# Reshaping a minibinder for a chemosensory protein

The target is a chemosensory protein with this sequence: MKCIYVLSFLLALAAVQAEDKYSTENDNLDIDAVVANVDTLTNFVACFVDQEPCDAVAADFKKDIQEAVTTRCAKCTDAQKHIFYKFILGLKEELPRGYEEFRRKYDPENKHFSALENAVSPA

The starting minibinder is: MEELLKLPGLTKKEKQMLRFIIRAVKRHPNLTFDEYVEKFAKFFAASRMPAMKKLLKKALAAQKKSKKKKKQ

Folding the sequences together gives this model.
Amino acid sequence: MKCIYVLSFLLALAAVQAEDKYSTENDNLDIDAVVANVDTLTNFVACFVDQEPCDAVAADFKKDIQEAVTTRCAKCTDAQKHIFYKFILGLKEELPRGYEEFRRKYDPENKHFSALENAVSPA
Amino acid sequence: MEELLKLPGLTKKEKQMLRFIIRAVKRHPNLTFDEYVEKFAKFFAASRMPAMKKLLKKALAAQKKSKKKKKQ
Repeated sequence: MKCIYVLSFLLALAAVQAEDKYSTENDNLDIDAVVANVDTLTNFVACFVDQEPCDAVAADFKKDIQEAVTTRCAKCTDAQKHIFYKFILGLKEELPRGYEEFRRKYDPENKHFSALENAVSPA
Repeated sequence: MEELLKLPGLTKKEKQMLRFIIRAVKRHPNLTFDEYVEKFAKFFAASRMPAMKKLLKKALAAQKKSKKKKKQ
């Protein structure tokens, strides 16, 4: 009886601790290839701002964007920070109107993007 | 419509834009020319929109030809 309660409690604690980072399934995305191709880059941002359907890779990233923006990517892996950084740069360079649509959706009061961009930038 | 990607004289960027246009027309086949332009203008810089419009006209012409063959 005592061991059963201890085991159940420990399992609950482990489940809470396991939710500290976003899924890493797509951490190997070739973000340089994405931003080099305006078709691919536009499909990502159009998915993120609800203008086009999302494929599985884009949908996986999309579910976490709002939290990542407001928390300065606190739950991002290093790979996810790199992907986010390169994505933002690619939008600014190739799709400046798409960048504004992305910011307008996820940071309409313009309170987070500067801190977010600093947090995902390489040291 | 994909045969348009083989047209001579398309730059790499124009081919990429055309791929996006073809996908958009297939996904949303009943929009007007102006509705497509408005949709694309959300993402592409104003300086790119003349090229986008030229490519869109080609894609819509190919779509119309395909629809005519289906009725036969």

Every structure and outcome here is a prediction, with no measured affinity behind it.

## Helices 2 and 3 and the adjoining loop

The first mutant combines Gln16→Glu in the binder's helix 2 with Lys42→Leu in helix 3, and scores far below the starting design. Gln16 originally rests against target Asn37 and Val38, hydrogen-bonding to the Val38 backbone, while Lys42 meets target Gln51. The mutant cannot be placed reliably on the target. A glutamate near target Asp39 may be repelled, but either change could be responsible. The starting design remains the incumbent, the best so far and the basis of each mutant until one beats it.

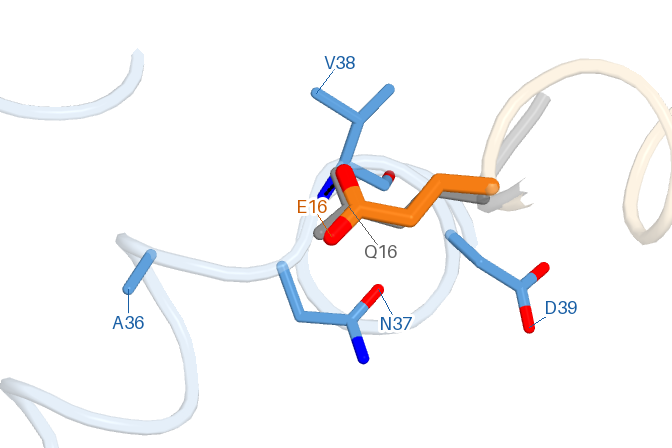
Gln16→Glu, with the old side chain in gray, the new one in orange, and target Ala36, Asn37, Val38 and Asp39 in blue. These views use one predicted model apiece and draw its polar contacts as dashes; the text goes by what most predictions agree on, which may be fewer bonds.

Lys39→Val with Phe43→Tyr, both in helix 3, brings a large predicted loss. Lys39 forms a salt bridge with target Glu52 and a hydrogen bond to the target's Gln51 backbone, neither of which a valine side chain can supply. Phe43 lies across a largely nonpolar patch of target Thr42, Val45, Ala46, Val49 and Gln51, where tyrosine's hydroxyl could be costly to bury. No dependable complex emerges to distinguish these explanations.

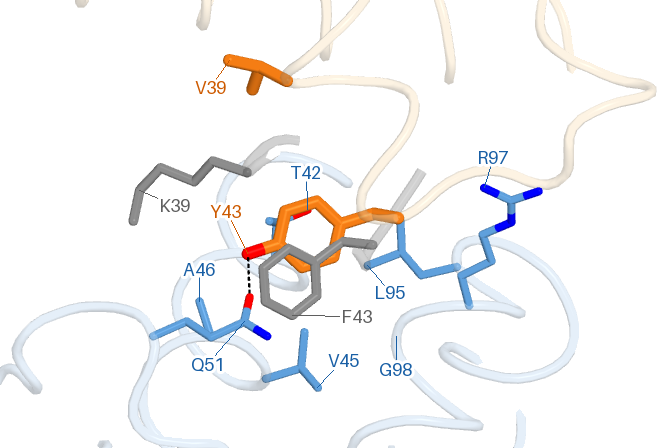
Phe43→Tyr and Lys39→Val, with target residues including Thr42, Val45, Ala46 and Gln51.

With Lys42→Thr alone, predicted affinity decreases. The shorter side chain touches target Glu101 instead of Gln51. Binder Gln16 gains a hydrogen bond to the backbone of target Ala36, but binder Lys39 loses its bond to target Gln51, and binder Phe20 parts from target Asn43. The long lysine may help keep both helices seated.

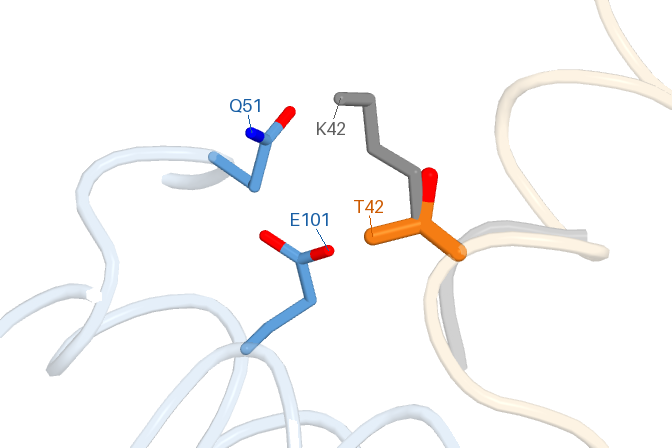
Lys42→Thr beside target Gln51 and Glu101.

Pairing Arg19→Lys in helix 2 with Phe44→Gln in the loop after helix 3 is predicted to impair binding severely. In the incumbent, Arg19 leans on target Asp39, and Phe44 nestles against target Val38, Thr42 and Leu95. The mutant's placement is uncertain. Lysine keeps the positive charge, whereas glutamine puts a polar amide where a greasy ring was, making it the likelier, though unproven, cause.

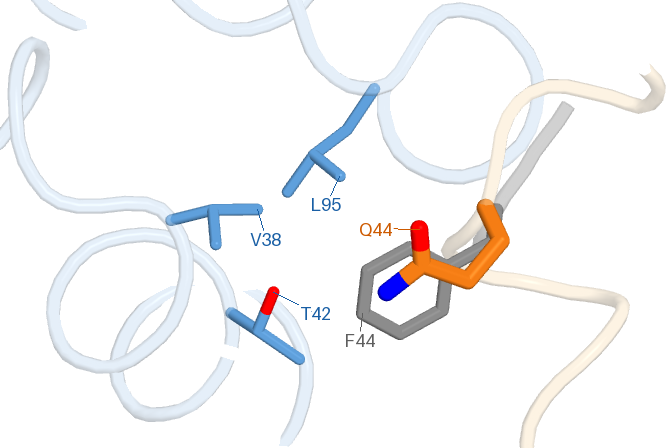
Phe44→Gln with target Val38, Thr42 and Leu95.

Ala41→Lys, in helix 3, scores below the incumbent. The backbone hydrogen bond to target Arg97 survives, but the longer side chain adds no contact. Elsewhere, binder Phe20 loses its backbone hydrogen bond to target Asp39 and its contact with target Asn43, and binder Lys39 lets go of target Gln51. Accommodating lysine seems to disturb the wider fit.

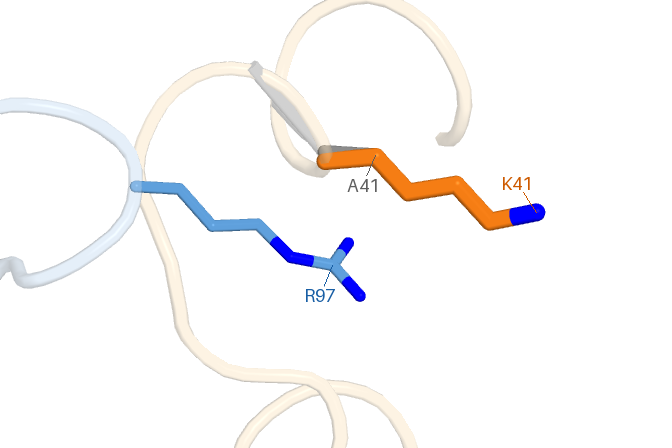
Ala41→Lys next to target Arg97.

At the same position, Ala41→Tyr produces a large predicted loss. Tyrosine lies against target Arg97 and hydrogen-bonds to it in place of the old backbone bond, while binder Ala45 reaches target Pro96. These added contacts do not explain the result, though both replacements suggest that a small residue suits this spot.

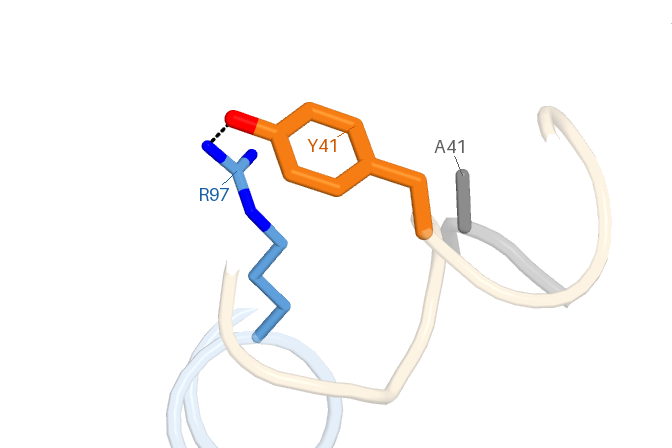
Ala41→Tyr alongside target Arg97.

## Charged side chains around the interface

Predicted affinity decreases sharply with Arg27→Glu in helix 2 and Arg48→Asn in helix 4. The incumbent's Arg27 forms a salt bridge with target Glu52 and touches target Pro53, while its Arg48 pairs with target Glu94. The mutant has no trustworthy bound arrangement. It removes both positive charges and may set an acid against Glu52, but the separate costs are unknown.

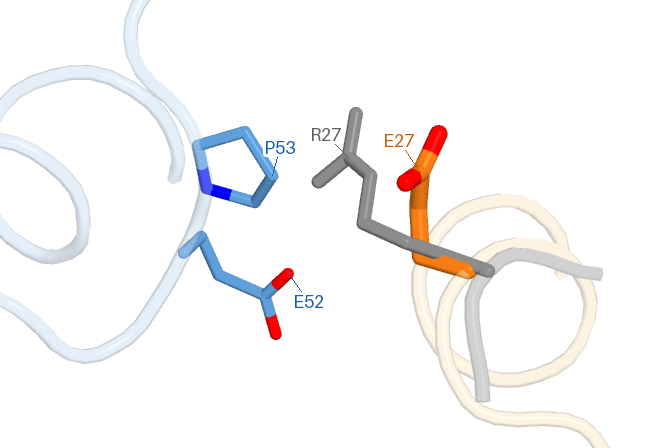
Arg27→Glu near target Glu52 and Pro53.

Back in helix 3, Lys42→His is predicted to impair binding. Histidine trades the contact with target Gln51 for packing and a hydrogen bond with target Glu101, plus a backbone-to-backbone bond with target Gly98. Binder Ala45 meets target Pro96, and binder Phe20 leaves target Asn43. As with threonine, turning toward Glu101 apparently fails to repay what is lost.

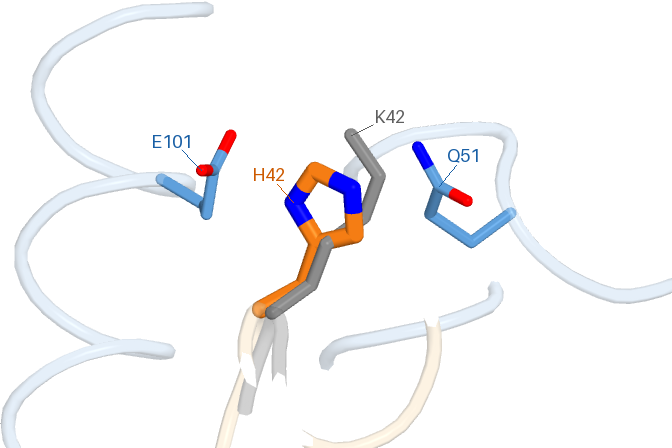
Lys42→His with target Gln51 and Glu101.

## Side chains facing the target's Val38 helix

Phe43→Ile, in helix 3, scores far below the incumbent. Phe43 covers the patch around target Val45, Ala46 and Val49, and its backbone bonds to that of target Gly98. With isoleucine, no convincing complex forms. This isolated change suggests that hydrophobicity is not enough, and that the patch needs the reach and flat face of the ring.

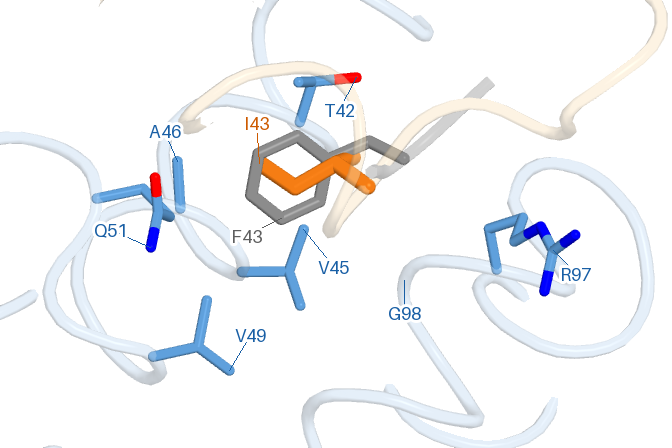
Phe43→Ile among target residues including Thr42, Val45, Ala46 and Val49.

In helix 2, Gln16→Trp gives a large predicted loss. Glutamine fits against target Asn37 and Val38 and offers a hydrogen bond to the backbone there. The tryptophan mutant has no reliable placement, perhaps because its broad, rigid rings cannot fit where a slender amide does.

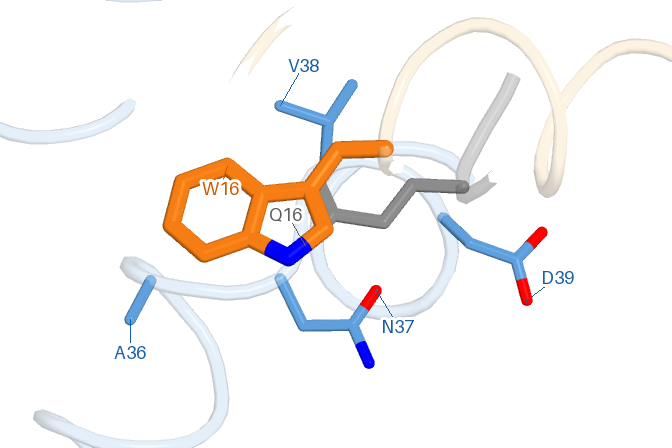
Gln16→Trp beside target Ala36, Asn37, Val38 and Asp39.

With Gln16→Arg, predicted affinity also decreases steeply. Arginine is flexible and can donate hydrogen bonds, yet the model finds no clear way to dock this mutant. Together with tryptophan and the earlier paired glutamate, it suggests that the backbone at target Val38 favors a neutral partner of glutamine's size.

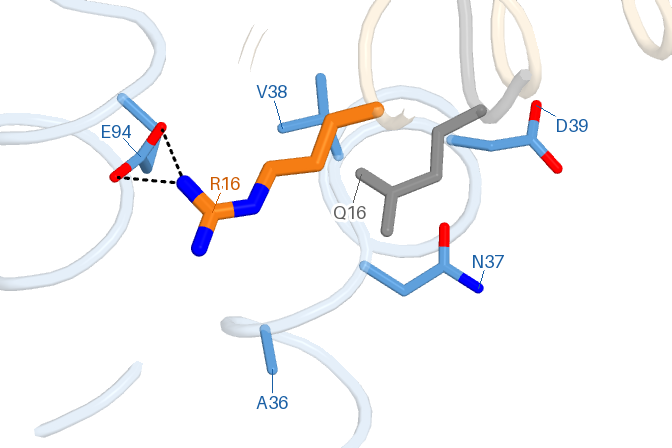
Gln16→Arg with target Ala36 through Asp39 and Glu94.

Lys39→Glu in helix 3 and Phe44→Met in the loop together score far below the incumbent. The first reverses the charge facing target Glu52. The second replaces the ring against target Val38, Thr42 and Leu95 with a flexible chain. Repulsion and looser packing are both plausible, but the complex is too uncertain to show either.

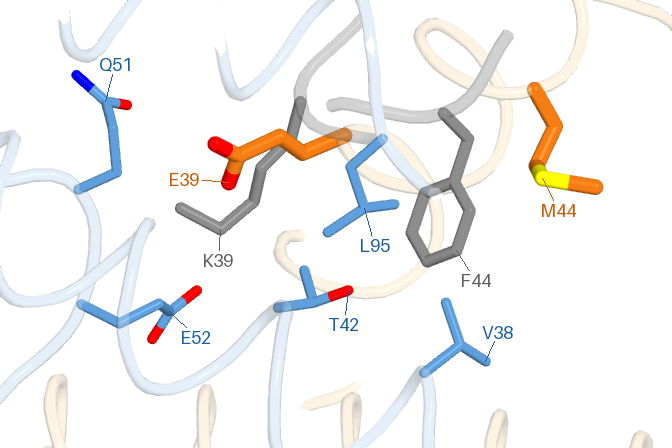
Phe44→Met and Lys39→Glu laid onto the incumbent's pose, with target Val38, Thr42, Gln51, Glu52 and Leu95.

Phe44→Tyr on its own is predicted to impair binding greatly. The ring keeps its contact with target Leu95 but loses Val38 and Thr42, and binder Phe20 gives up its backbone bond to target Asp39. Only a hydroxyl has been added, so this niche appears to have little tolerance for extra length or polarity.

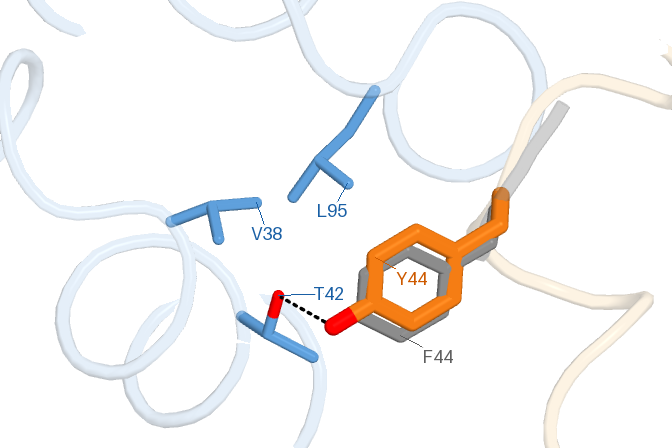
Phe44→Tyr against target Val38, Thr42 and Leu95.

Lys13→Leu, in helix 2, leaves predicted affinity about level, and the incumbent stays. Leucine still touches target Val38 but cannot keep the salt bridge to target Glu94. Binder Arg48 gains a bond to that glutamate's backbone, while binder Phe20 and Lys39 lose their links to target Asn43 and Gln51, respectively. The Lys13 salt bridge looks dispensable, possibly because Arg48 also engages Glu94.

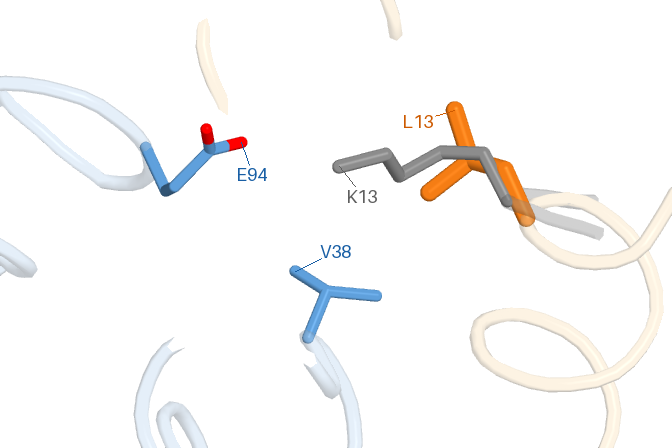
Lys13→Leu near target Val38 and Glu94.

Combining Phe20→Thr in helix 2 with Phe43→Val in helix 3 causes a large predicted loss. Phe20 spans target Asp39, Thr42 and Asn43, next to the patch under Phe43. Small branched residues probably leave much of that surface uncovered, and no credible docking results. Since isoleucine at 43 is already so costly, this mutant says little about Phe20 itself.

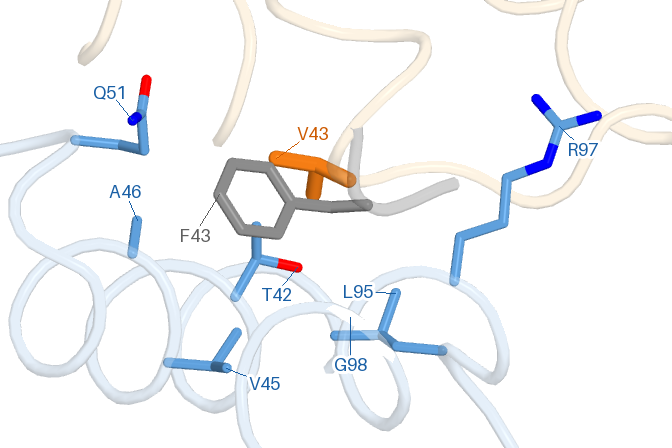
Phe43→Val laid onto the incumbent's pose, with target residues including Thr42, Val45, Ala46 and Gln51.

## Around the target's Glu52

Arg27→Asn in helix 2 with Ala46→Glu in helix 4 scores above the incumbent. Asn27 replaces the salt bridge to target Glu52 with a hydrogen bond and stays against target Pro53. Binder Glu46, like the alanine before it, only grazes target Arg97. Binder Phe20 now reaches target Glu52, and the backbone of binder Phe44 bonds to target Arg97. A shorter residue at 27 may allow a closer fit, or the new acid may complement Arg97, but neither is tested alone. Both changes carry forward into the new incumbent.

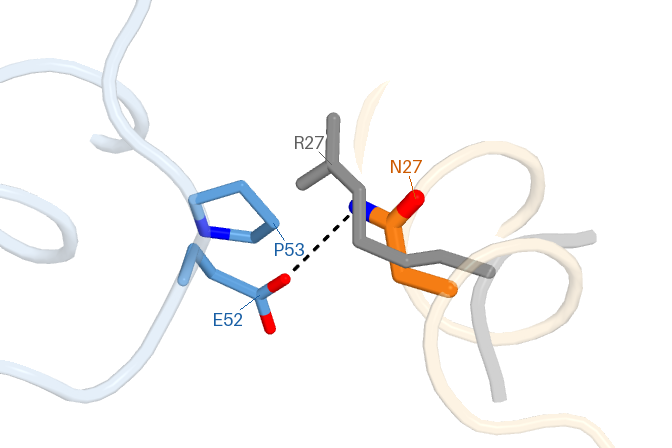
Arg27→Asn beside target Glu52 and Pro53.

Adding Ala24→Val in helix 2 yields a predicted gain. Either residue makes only glancing contact with target Glu52. Binder Phe44 settles against target Val38, as in the starting design, while its recent bond to target Arg97 and binder Phe20's contact with Glu52 disappear. Valine's bulk may subtly adjust how the helix sits, though the contacts offer no clear explanation. This mutant becomes the incumbent.

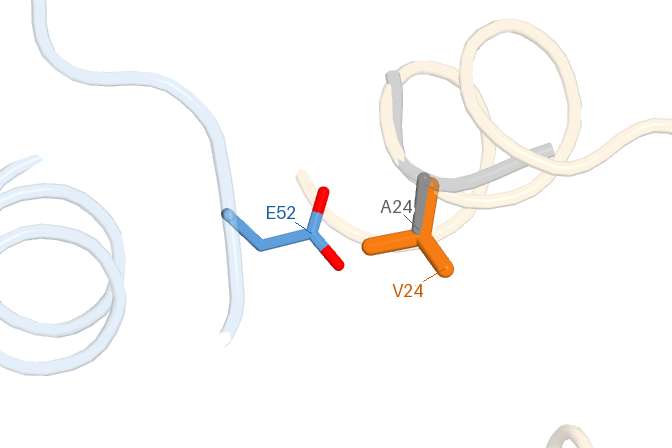
Ala24→Val near target Glu52.

With Lys39→Arg in helix 3 and Phe44→Tyr in the loop, predicted affinity decreases, so neither is kept. Arginine preserves the links to target Gln51 and Glu52, while tyrosine again holds target Leu95 but loses Val38 and Thr42. Binder Phe20 gains contact with target Ala46 and Glu52, and the backbone bond to target Gly98 shifts from binder Phe43 to Lys42. Tyrosine is the likelier cause, given its earlier result alone.

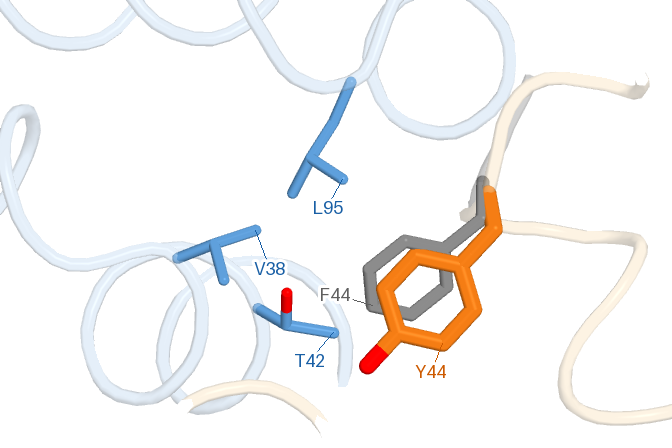
Phe44→Tyr with target Val38, Thr42 and Leu95.

## The interface as a whole

The best design carries Ala24→Val, Arg27→Asn and Ala46→Glu. It scores far above the start, and its interface is predicted with confidence.

Its sequence is: MEELLKLPGLTKKEKQMLRFIIRVVKNHPNLTFDEYVEKFAKFFAESRMPAMKKLLKKALAAQKKSKKKKKQ

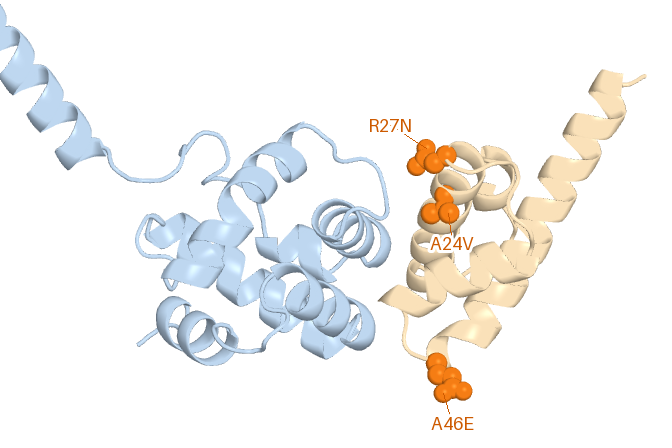
The final complex, with the target in pale blue, the binder in pale orange, and side chains that differ from the start as orange spheres.

The predictions favor a binder built around Phe43 and Phe44, whose rings cover the target's Val45–Ala46–Val49 patch and its Val38–Thr42–Leu95 niche. They also favor a neutral amide at binder position 16 to meet the target's backbone, a small alanine at 41, and lysine at 42. Binder position 13 is more forgiving, accepting leucine about as well as lysine.

Near target Glu52, the preferred binder has valine at 24 and asparagine at 27, the latter supported only together with glutamate at 46. It retains Phe20, along with positive charges at 39 and 48 facing target Glu52 and Glu94, although the evidence for these comes from paired changes.

On the binder, the predictions argue against shrinking or adding polarity to the rings at 43 and 44, placing bulky or charged residues at 16 or 41, and, more tentatively, putting acids at 27 or 39 opposite target Glu52.